Designing a nanobody against Gar1

The target is Gar1, a component of the H/ACA RNA-protein complex, from Thermoplasmata: MELLGIVEGITSEGHALVRCASVPELGSAVFDKDRNRIGSVKRILGPVDEPYASVSGEGVSGSLKGAKVYSGQGGNNGRNRGKGRKH

The starting binder is a nanobody (VHH): QVQLQESGGGLEQPGGSLRLSCATSGVIGRILAMGWYRQAPGKQRELVATFLGSDRIKYADFVEGRFTISRDNAKNTVYLQMNGLRPEDTAVYYCHALIGSGGWEEYNQYWGQGTQVTVSS

In silico complex, binder last:
Amino acid sequence: MELLGIVEGITSEGHALVRCASVPELGSAVFDKDRNRIGSVKRILGPVDEPYASVSGEGVSGSLKGAKVYSGQGGNNGRNRGKGRKH
Amino acid sequence: QVQLQESGGGLEQPGGSLRLSCATSGVIGRILAMGWYRQAPGKQRELVATFLGSDRIKYADFVEGRFTISRDNAKNTVYLQMNGLRPEDTAVYYCHALIGSGGWEEYNQYWGQGTQVTVSS
Repeated sequence: MELLGIVEGITSEGHALVRCASVPELGSAVFDKDRNRIGSVKRILGPVDEPYASVSGEGVSGSLKGAKVYSGQGGNNGRNRGKGRKH
Repeated sequence: QVQLQESGGGLEQPGGSLRLSCATSGVIGRILAMGWYRQAPGKQRELVATFLGSDRIKYADFVEGRFTISRDNAKNTVYLQMNGLRPEDTAVYYCHALIGSGGWEEYNQYWGQGTQVTVSS
């Protein structure tokens, strides 16, 4: 697992907003420090030199604010949808 | 519509070299990431090398200085120079990009179709 970044907050839609230390693939599985699955990367946004990831999933809660979260290659969301298509 | 097209794959001997190219078209927004992943049979796709943000480059540890990523902004093309090839470098190599849609600095993910690199044992 690679450090994805630090959770800066939870959005009104219930997503963890992570200030990226590393830039993930869309759809990457996201884990806490104990390897519990939090969810997956839904969006990547922000300036090219200060990107953020929006993470959605059942493991997202307000207790994540300030926590380090990690991206992993072995996530069960292994199907990638981003083959050059819009949507 | 953004399109990524790879070329330059092929069959090579151990210790040999190949240069992969990825031509881009249809880019309107800023590029957050652009580079190369690979996938060997029975393995998960893994990062090889990528440009990040304005001027950063990241290489996977297994590259060990053998591969160099570069770009030609006038041709909208990213290259991977692969030297010191080993049989374990055998994989399909994919161009990958995270590119903005113009207005909101949200990034979409794009993949090329892949180019086969085979290094004989």

The site combines Gar1's strand residues Arg43 to Leu45 with loops around Val23 to Leu26 and Gly46 to Pro51. It offers hydrophobic side chains and backbone hydrogen-bond partners, along with the charges of Gar1 Glu25, Arg43 and Asp49. All structures and binding effects described here, however plausible, are computed and not measured.

Numbering runs sequentially along each chain, without an antibody scheme. Residues belong to the nanobody unless marked as Gar1's. Each mutant is built on and compared with the baseline, the best design so far.

1. What does Gln109Arg do in CDR3? Predicted affinity is much lower. Gln109 rests against Gar1 Glu25 and Leu26 and hydrogen-bonds to the latter's backbone. Arginine might seem suited to the nearby glutamate, but the mutant has no reliable pose, suggesting that glutamine's size and amide matter more than added charge.

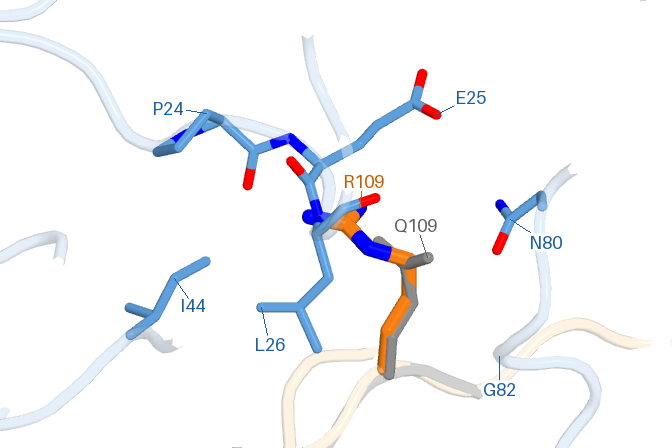
Gln109Arg beside Gar1 Glu25 and Leu26, with the old side chain gray, the new one orange and target residues blue. Each close-up shows one of several predicted models, with close polar atoms joined by dashes; the description keeps to bonds found in a majority of the models.

2. How does Arg56Ile+Gln109Trp fare? It is a far poorer predicted binder and cannot be placed with confidence. Arg56 in CDR2 only grazes Gar1 Val48 and Asp49, so replacing the hydrogen-bonding Gln109 with a bulky ring is the likelier cause, though the effects are not separated.

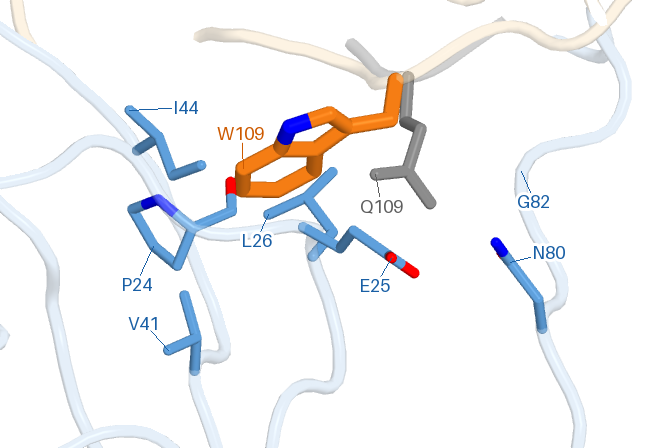
Gln109Trp near Gar1 Glu25, Leu26 and Ile44.

3. What follows from Gly53Leu in CDR2? Predicted affinity is far lower. Gly53 hardly meets Gar1 Val48 and Asp49, yet no dependable complex emerges with leucine. The loop may need glycine's flexibility or lack room for a side chain.

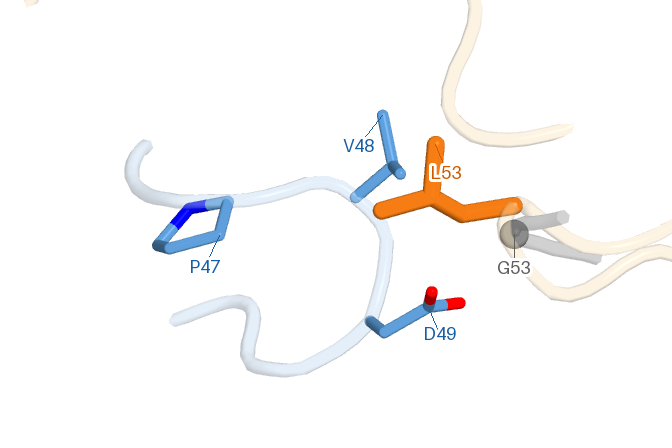
Gly53Leu near Gar1 Pro47, Val48 and Asp49.

4. What about Ser54Asp+Tyr107Phe? This is a much poorer predicted binder, with an uncertain pose. Ser54 in CDR2 hydrogen-bonds to Gar1 Asp49, which another aspartate could repel. Tyr107 in CDR3 lies along Gar1 Ile44, Leu45, Gly46 and Val48, and phenylalanine lacks the hydroxyl that bonds to the backbone of the last two. Either substitution could be responsible.

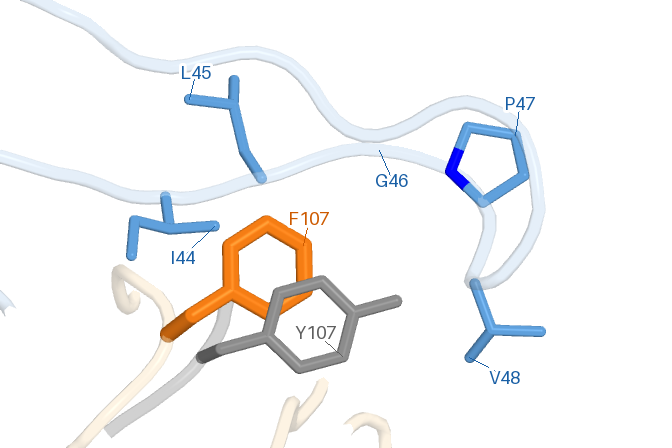
Tyr107Phe beside Gar1 Ile44 to Val48.

5. Where does Leu32Phe+Tyr107Arg lead? Predicted affinity is much lower, and no pose is trustworthy. Leu32 in CDR1 sits against Gar1 Val23, Val48 and Pro51. Phenylalanine may crowd that patch, while arginine at 107 puts a charge where a ring meets largely nonpolar residues.

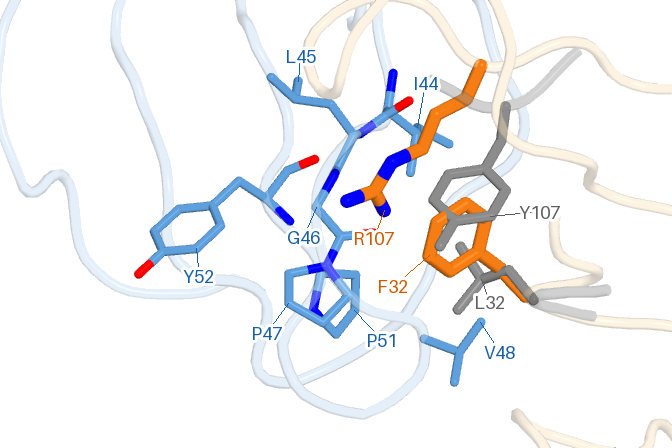
Leu32Phe+Tyr107Arg with Gar1 Ile44, Val48 and Pro51.

6. How does Glu106Gly+Gln109Phe in CDR3 compare? The mutant is a far poorer predicted binder, with no settled placement. Glycine cannot keep Glu106's salt bridge to Gar1 Arg43, nor can phenylalanine reproduce Gln109's hydrogen bond. Both losses may contribute.

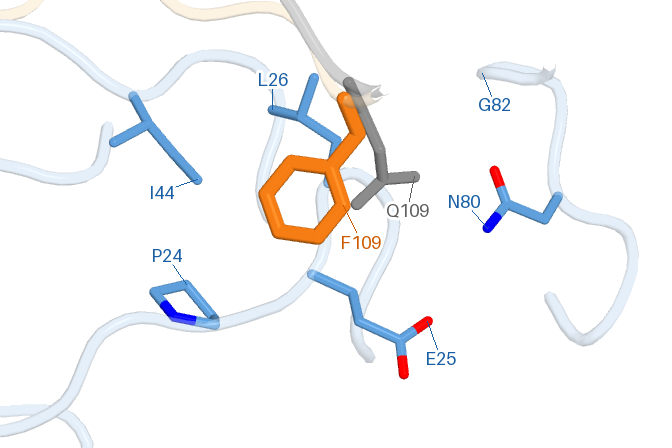
Gln109Phe near Gar1 Pro24, Glu25 and Leu26.

7. What happens with Arg56Tyr+Gln109Ser? Predicted affinity is far lower, and the new contacts cannot be assigned. Serine is polar but probably too short to reach the Gar1 Leu26 backbone as glutamine does. The ring at peripheral position 56 may also play a part.

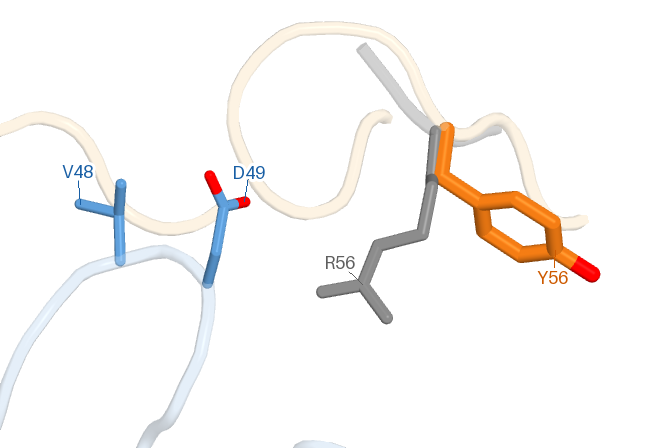
Arg56Tyr beside Gar1 Val48 and Asp49.

8. What does Tyr107Glu do alone? It gives a much poorer predicted binder without a reliable pose. Tyr107's main-chain hydrogen bond to Gar1 Ile44 is in principle open to glutamate too, so the result suggests that the tyrosine side chain's packing and hydrogen bonds matter.

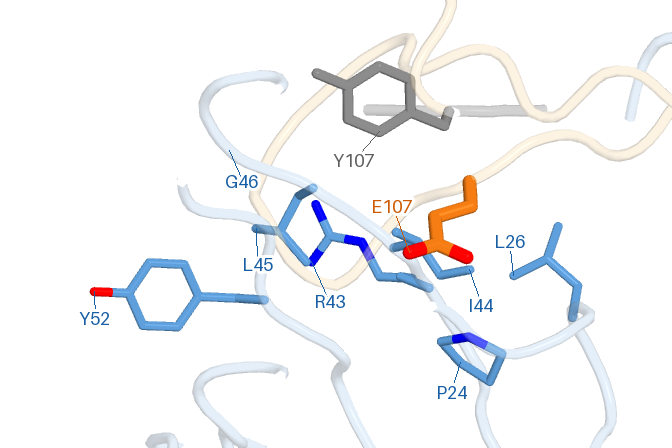
Tyr107Glu near Gar1 Arg43 to Gly46.

9. How does Leu98Val in CDR3 turn out? Predicted affinity is much lower, and the binding geometry becomes uncertain. Leu98 touches Gar1 Ile44. Valine is also hydrophobic, but it is shorter and branches nearer the backbone, so it may not span the gap.

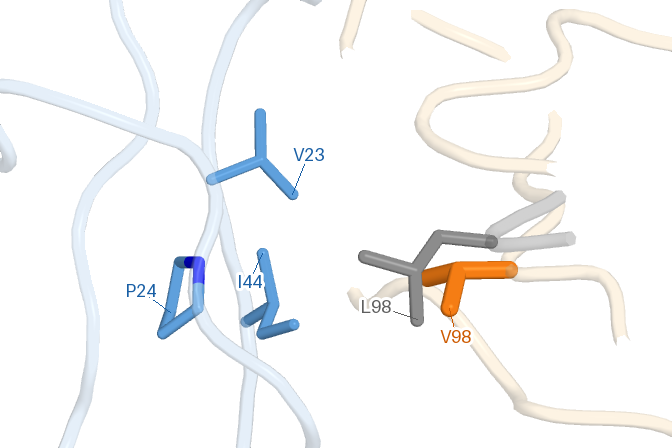
Leu98Val with Gar1 Val23, Pro24 and Ile44.

10. What comes of Leu32Ile+Arg56Asn+Lys58Arg? It is a far poorer predicted binder, yielding no convincing complex. Isoleucine reshapes the hydrophobic side chain at 32, asparagine removes a peripheral charge, and arginine may alter the salt bridge from Lys58 in CDR2 to Gar1 Glu2. No single cause can be picked out.

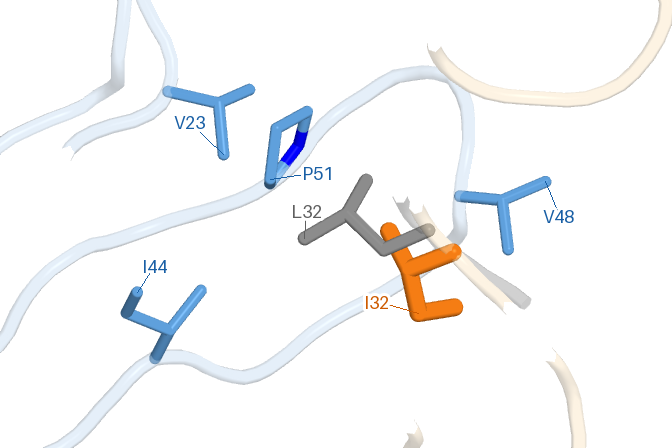
Leu32Ile near Gar1 Val23, Val48 and Pro51.

11. What about Leu52Tyr+Tyr107Leu+Tyr110Trp? Predicted affinity is far lower, with the pose unresolved. In the baseline, Leu52 in CDR2 touches Gar1 Val23, while Tyr110 in CDR3 has no lasting contact. Losing Tyr107's ring and hydroxyl is a plausible cause, although the other substitutions may contribute.

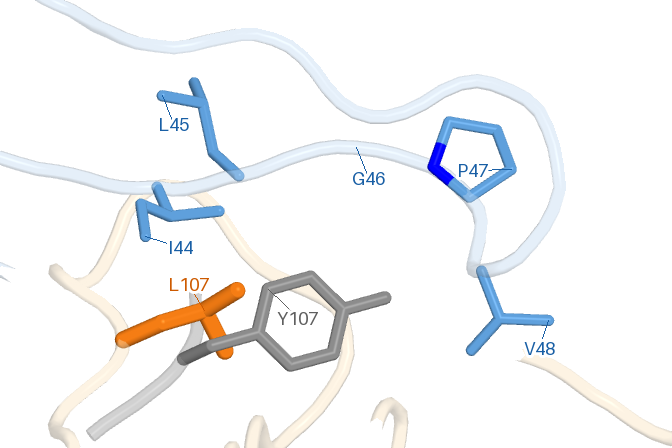
Tyr107Leu beside Gar1 Ile44 to Val48.

12. How does Arg56His+Glu105Tyr+Tyr110Arg fare? This mutant is a much poorer predicted binder and cannot be reliably positioned. Glu105 in CDR3 bonds to Gar1 Gly46 backbone to backbone, and the other two residues contribute little direct contact. The contacts do not explain the loss.

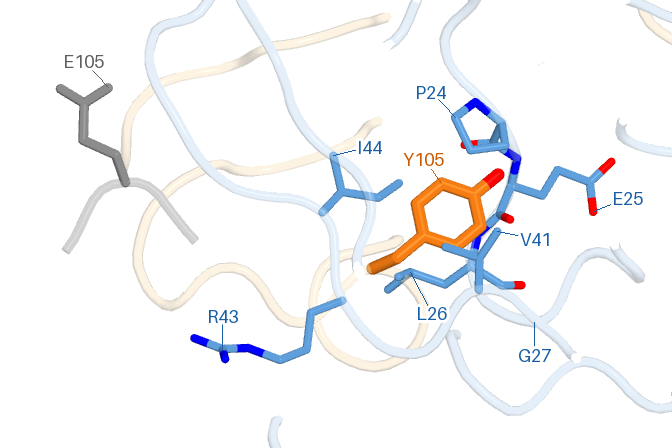
Glu105Tyr with Gar1 Leu26, Arg43 and Ile44.

13. What does Thr50Ser do in CDR2? Predicted affinity is higher, and the mutant becomes the baseline. Neither residue keeps a contact with Gar1, but the pose shifts. Removing a methyl group may let neighboring residues settle differently; direct contacts offer no explanation.

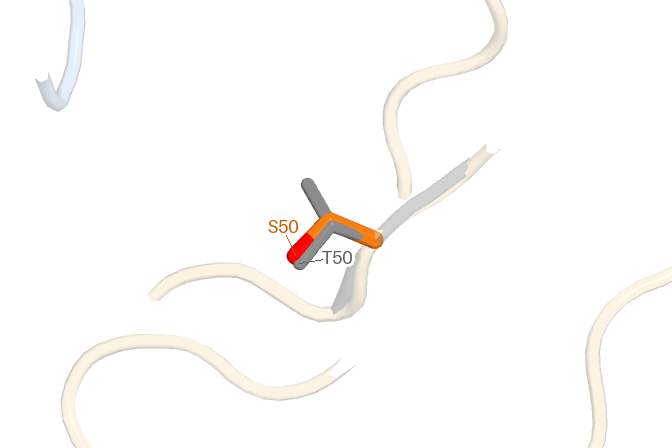
Thr50Ser, with no Gar1 residue close enough to be drawn.

14. Where does Leu32Tyr+Tyr107Lys lead? It makes a far poorer predicted binder, with no dependable pose. Both original residues lean on Gar1 Val48. A larger, more polar ring at 32 and a flexible charged chain at 107 probably suit that hydrophobic surface badly.

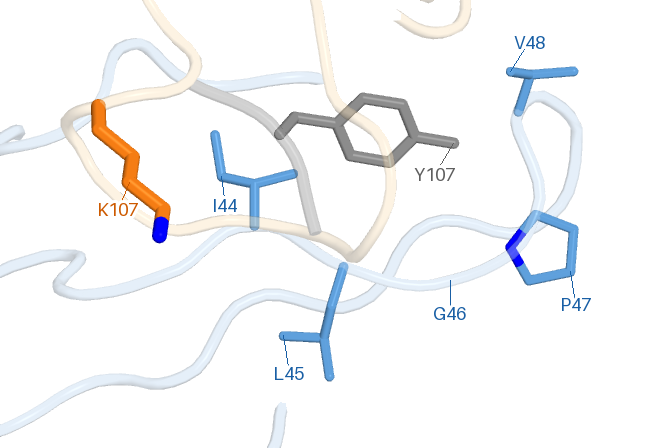
Tyr107Lys near Gar1 Ile44, Gly46 and Val48.

15. What happens with Leu98Glu? Predicted affinity is much lower, and the placement is unreliable. A carboxylate would be costly to bury against Gar1 Ile44. Together with the valine mutant, this suggests that position 98 needs both reach and nonpolar character.

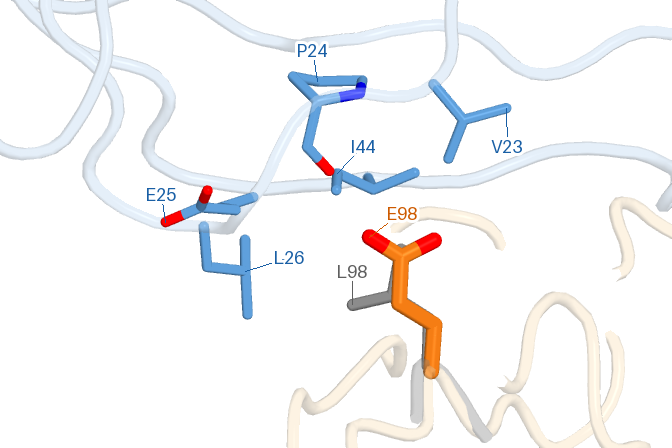
Leu98Glu near Gar1 Pro24, Glu25 and Ile44.

16. How does Leu52Gln+Glu106Asp compare? It is a better predicted binder, and both substitutions join the baseline. Gln52 keeps the contact with Gar1 Val23 and adds a hydrogen bond to its backbone. Asp106 forms a salt bridge with Gar1 Arg43, which Glu106 merely touches in the Thr50Ser pose. Elsewhere, Gln44 meets Gar1 Gln73 and His96 meets Gar1 Glu25. Either substitution could supply the gain.

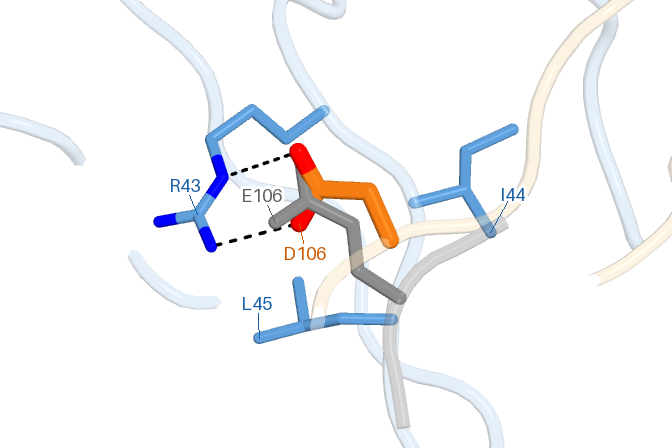
Glu106Asp beside Gar1 Arg43, Ile44 and Leu45.

17. What follows from Met34Arg+Gln52Phe+Asp106Glu? Predicted affinity is higher, and all three are carried forward. Phe52 gives up glutamine's hydrogen bond but spreads across Gar1 Ser22, Val23, Pro24 and Pro51. Glu106 retains the salt bridge, and Arg34 in CDR1, like methionine, has no persistent contact. Lys58 trades Gar1 Glu2 for a hydrogen bond to the Gar1 Ala21 backbone, Leu98 reaches Gar1 Pro24, and Glu105 regains its bond to Gar1 Gly46. Meanwhile, Leu32 leaves Gar1 Val23 and His96 leaves Gar1 Glu25. The ring's broader packing is a plausible reason for the gain, but is not tested alone.

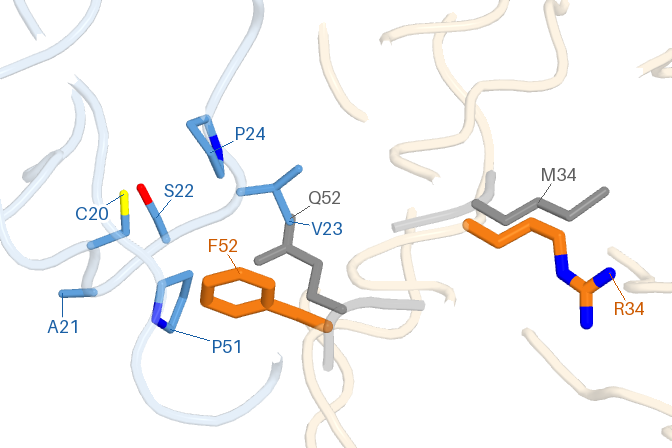
Met34Arg+Gln52Phe with Gar1 Ser22, Val23, Pro24 and Pro51.

18. What does Gln109Trp do alone? The result is a far poorer predicted binder with no credible pose. Here tryptophan is enough to cause the loss, probably because its bulk cannot match glutamine's fit against Gar1 Glu25 and its hydrogen bond to Gar1 Leu26.

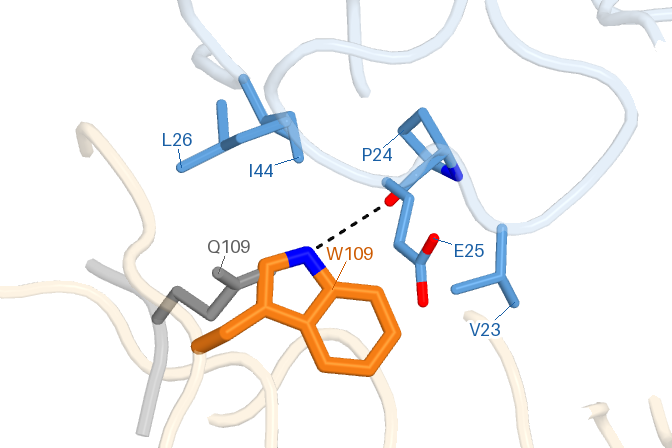
Gln109Trp beside Gar1 Val23 to Leu26.

19. How does Phe52Met+Lys58Arg turn out? Predicted affinity is much lower, so the baseline stands. Met52 touches only Gar1 Val23, and Arg58 exchanges the bond to Gar1 Ala21 for a salt bridge with Gar1 Glu2. Leu32 regains Gar1 Val23, but Ala33 loses it, and Leu98 loses Gar1 Pro24. The reduced packing seems to outweigh both the new bridge and the relief of a like-charge approach between Asp55 and Gar1 Asp49, though neither substitution is isolated.

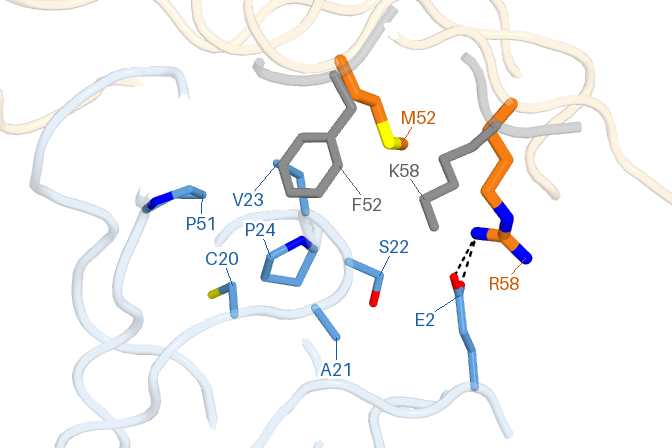
Phe52Met+Lys58Arg with Gar1 Glu2, Ala21, Val23 and Pro51.

The best design overall is mutant 17, a far better predicted binder than the start, with a confidently modelled interface. Its net change is Met34Arg+Thr50Ser+Leu52Phe: QVQLQESGGGLEQPGGSLRLSCATSGVIGRILARGWYRQAPGKQRELVASFFGSDRIKYADFVEGRFTISRDNAKNTVYLQMNGLRPEDTAVYYCHALIGSGGWEEYNQYWGQGTQVTVSS

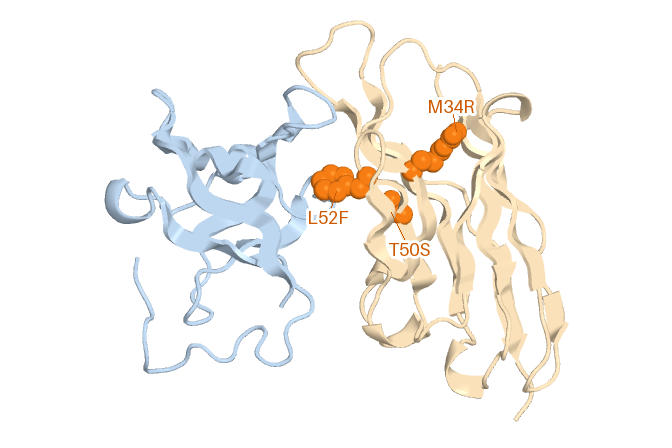
The final complex, with Gar1 pale blue, the nanobody pale orange and side chains that differ from the start as orange spheres.

The predictions favor a binder that covers Gar1's hydrophobic patches while hydrogen-bonding to the backbone beside them. In CDR3, that means tyrosine at 107 along Gar1 Ile44 to Val48, glutamine at 109 for the Gar1 Leu26 backbone, leucine at 98 against Gar1 Pro24 and Ile44, and either acidic residue at 106 facing Gar1 Arg43.

In the other loops, the favored design has phenylalanine at 52 across Gar1 Ser22 to Pro24 and Pro51, leucine at 32 against Gar1 Val48, and a small Gly53 and Ser54 beside Gar1 Asp49. Serine at 50 appears to help indirectly, while Arg34's own contribution is unknown.

The predictions argue against charge at 98 or 107, shortening 98, replacing Gln109 and adding bulk at 53. Even a chemically similar replacement can be costly in these models, and an extra salt bridge need not make up for lost packing.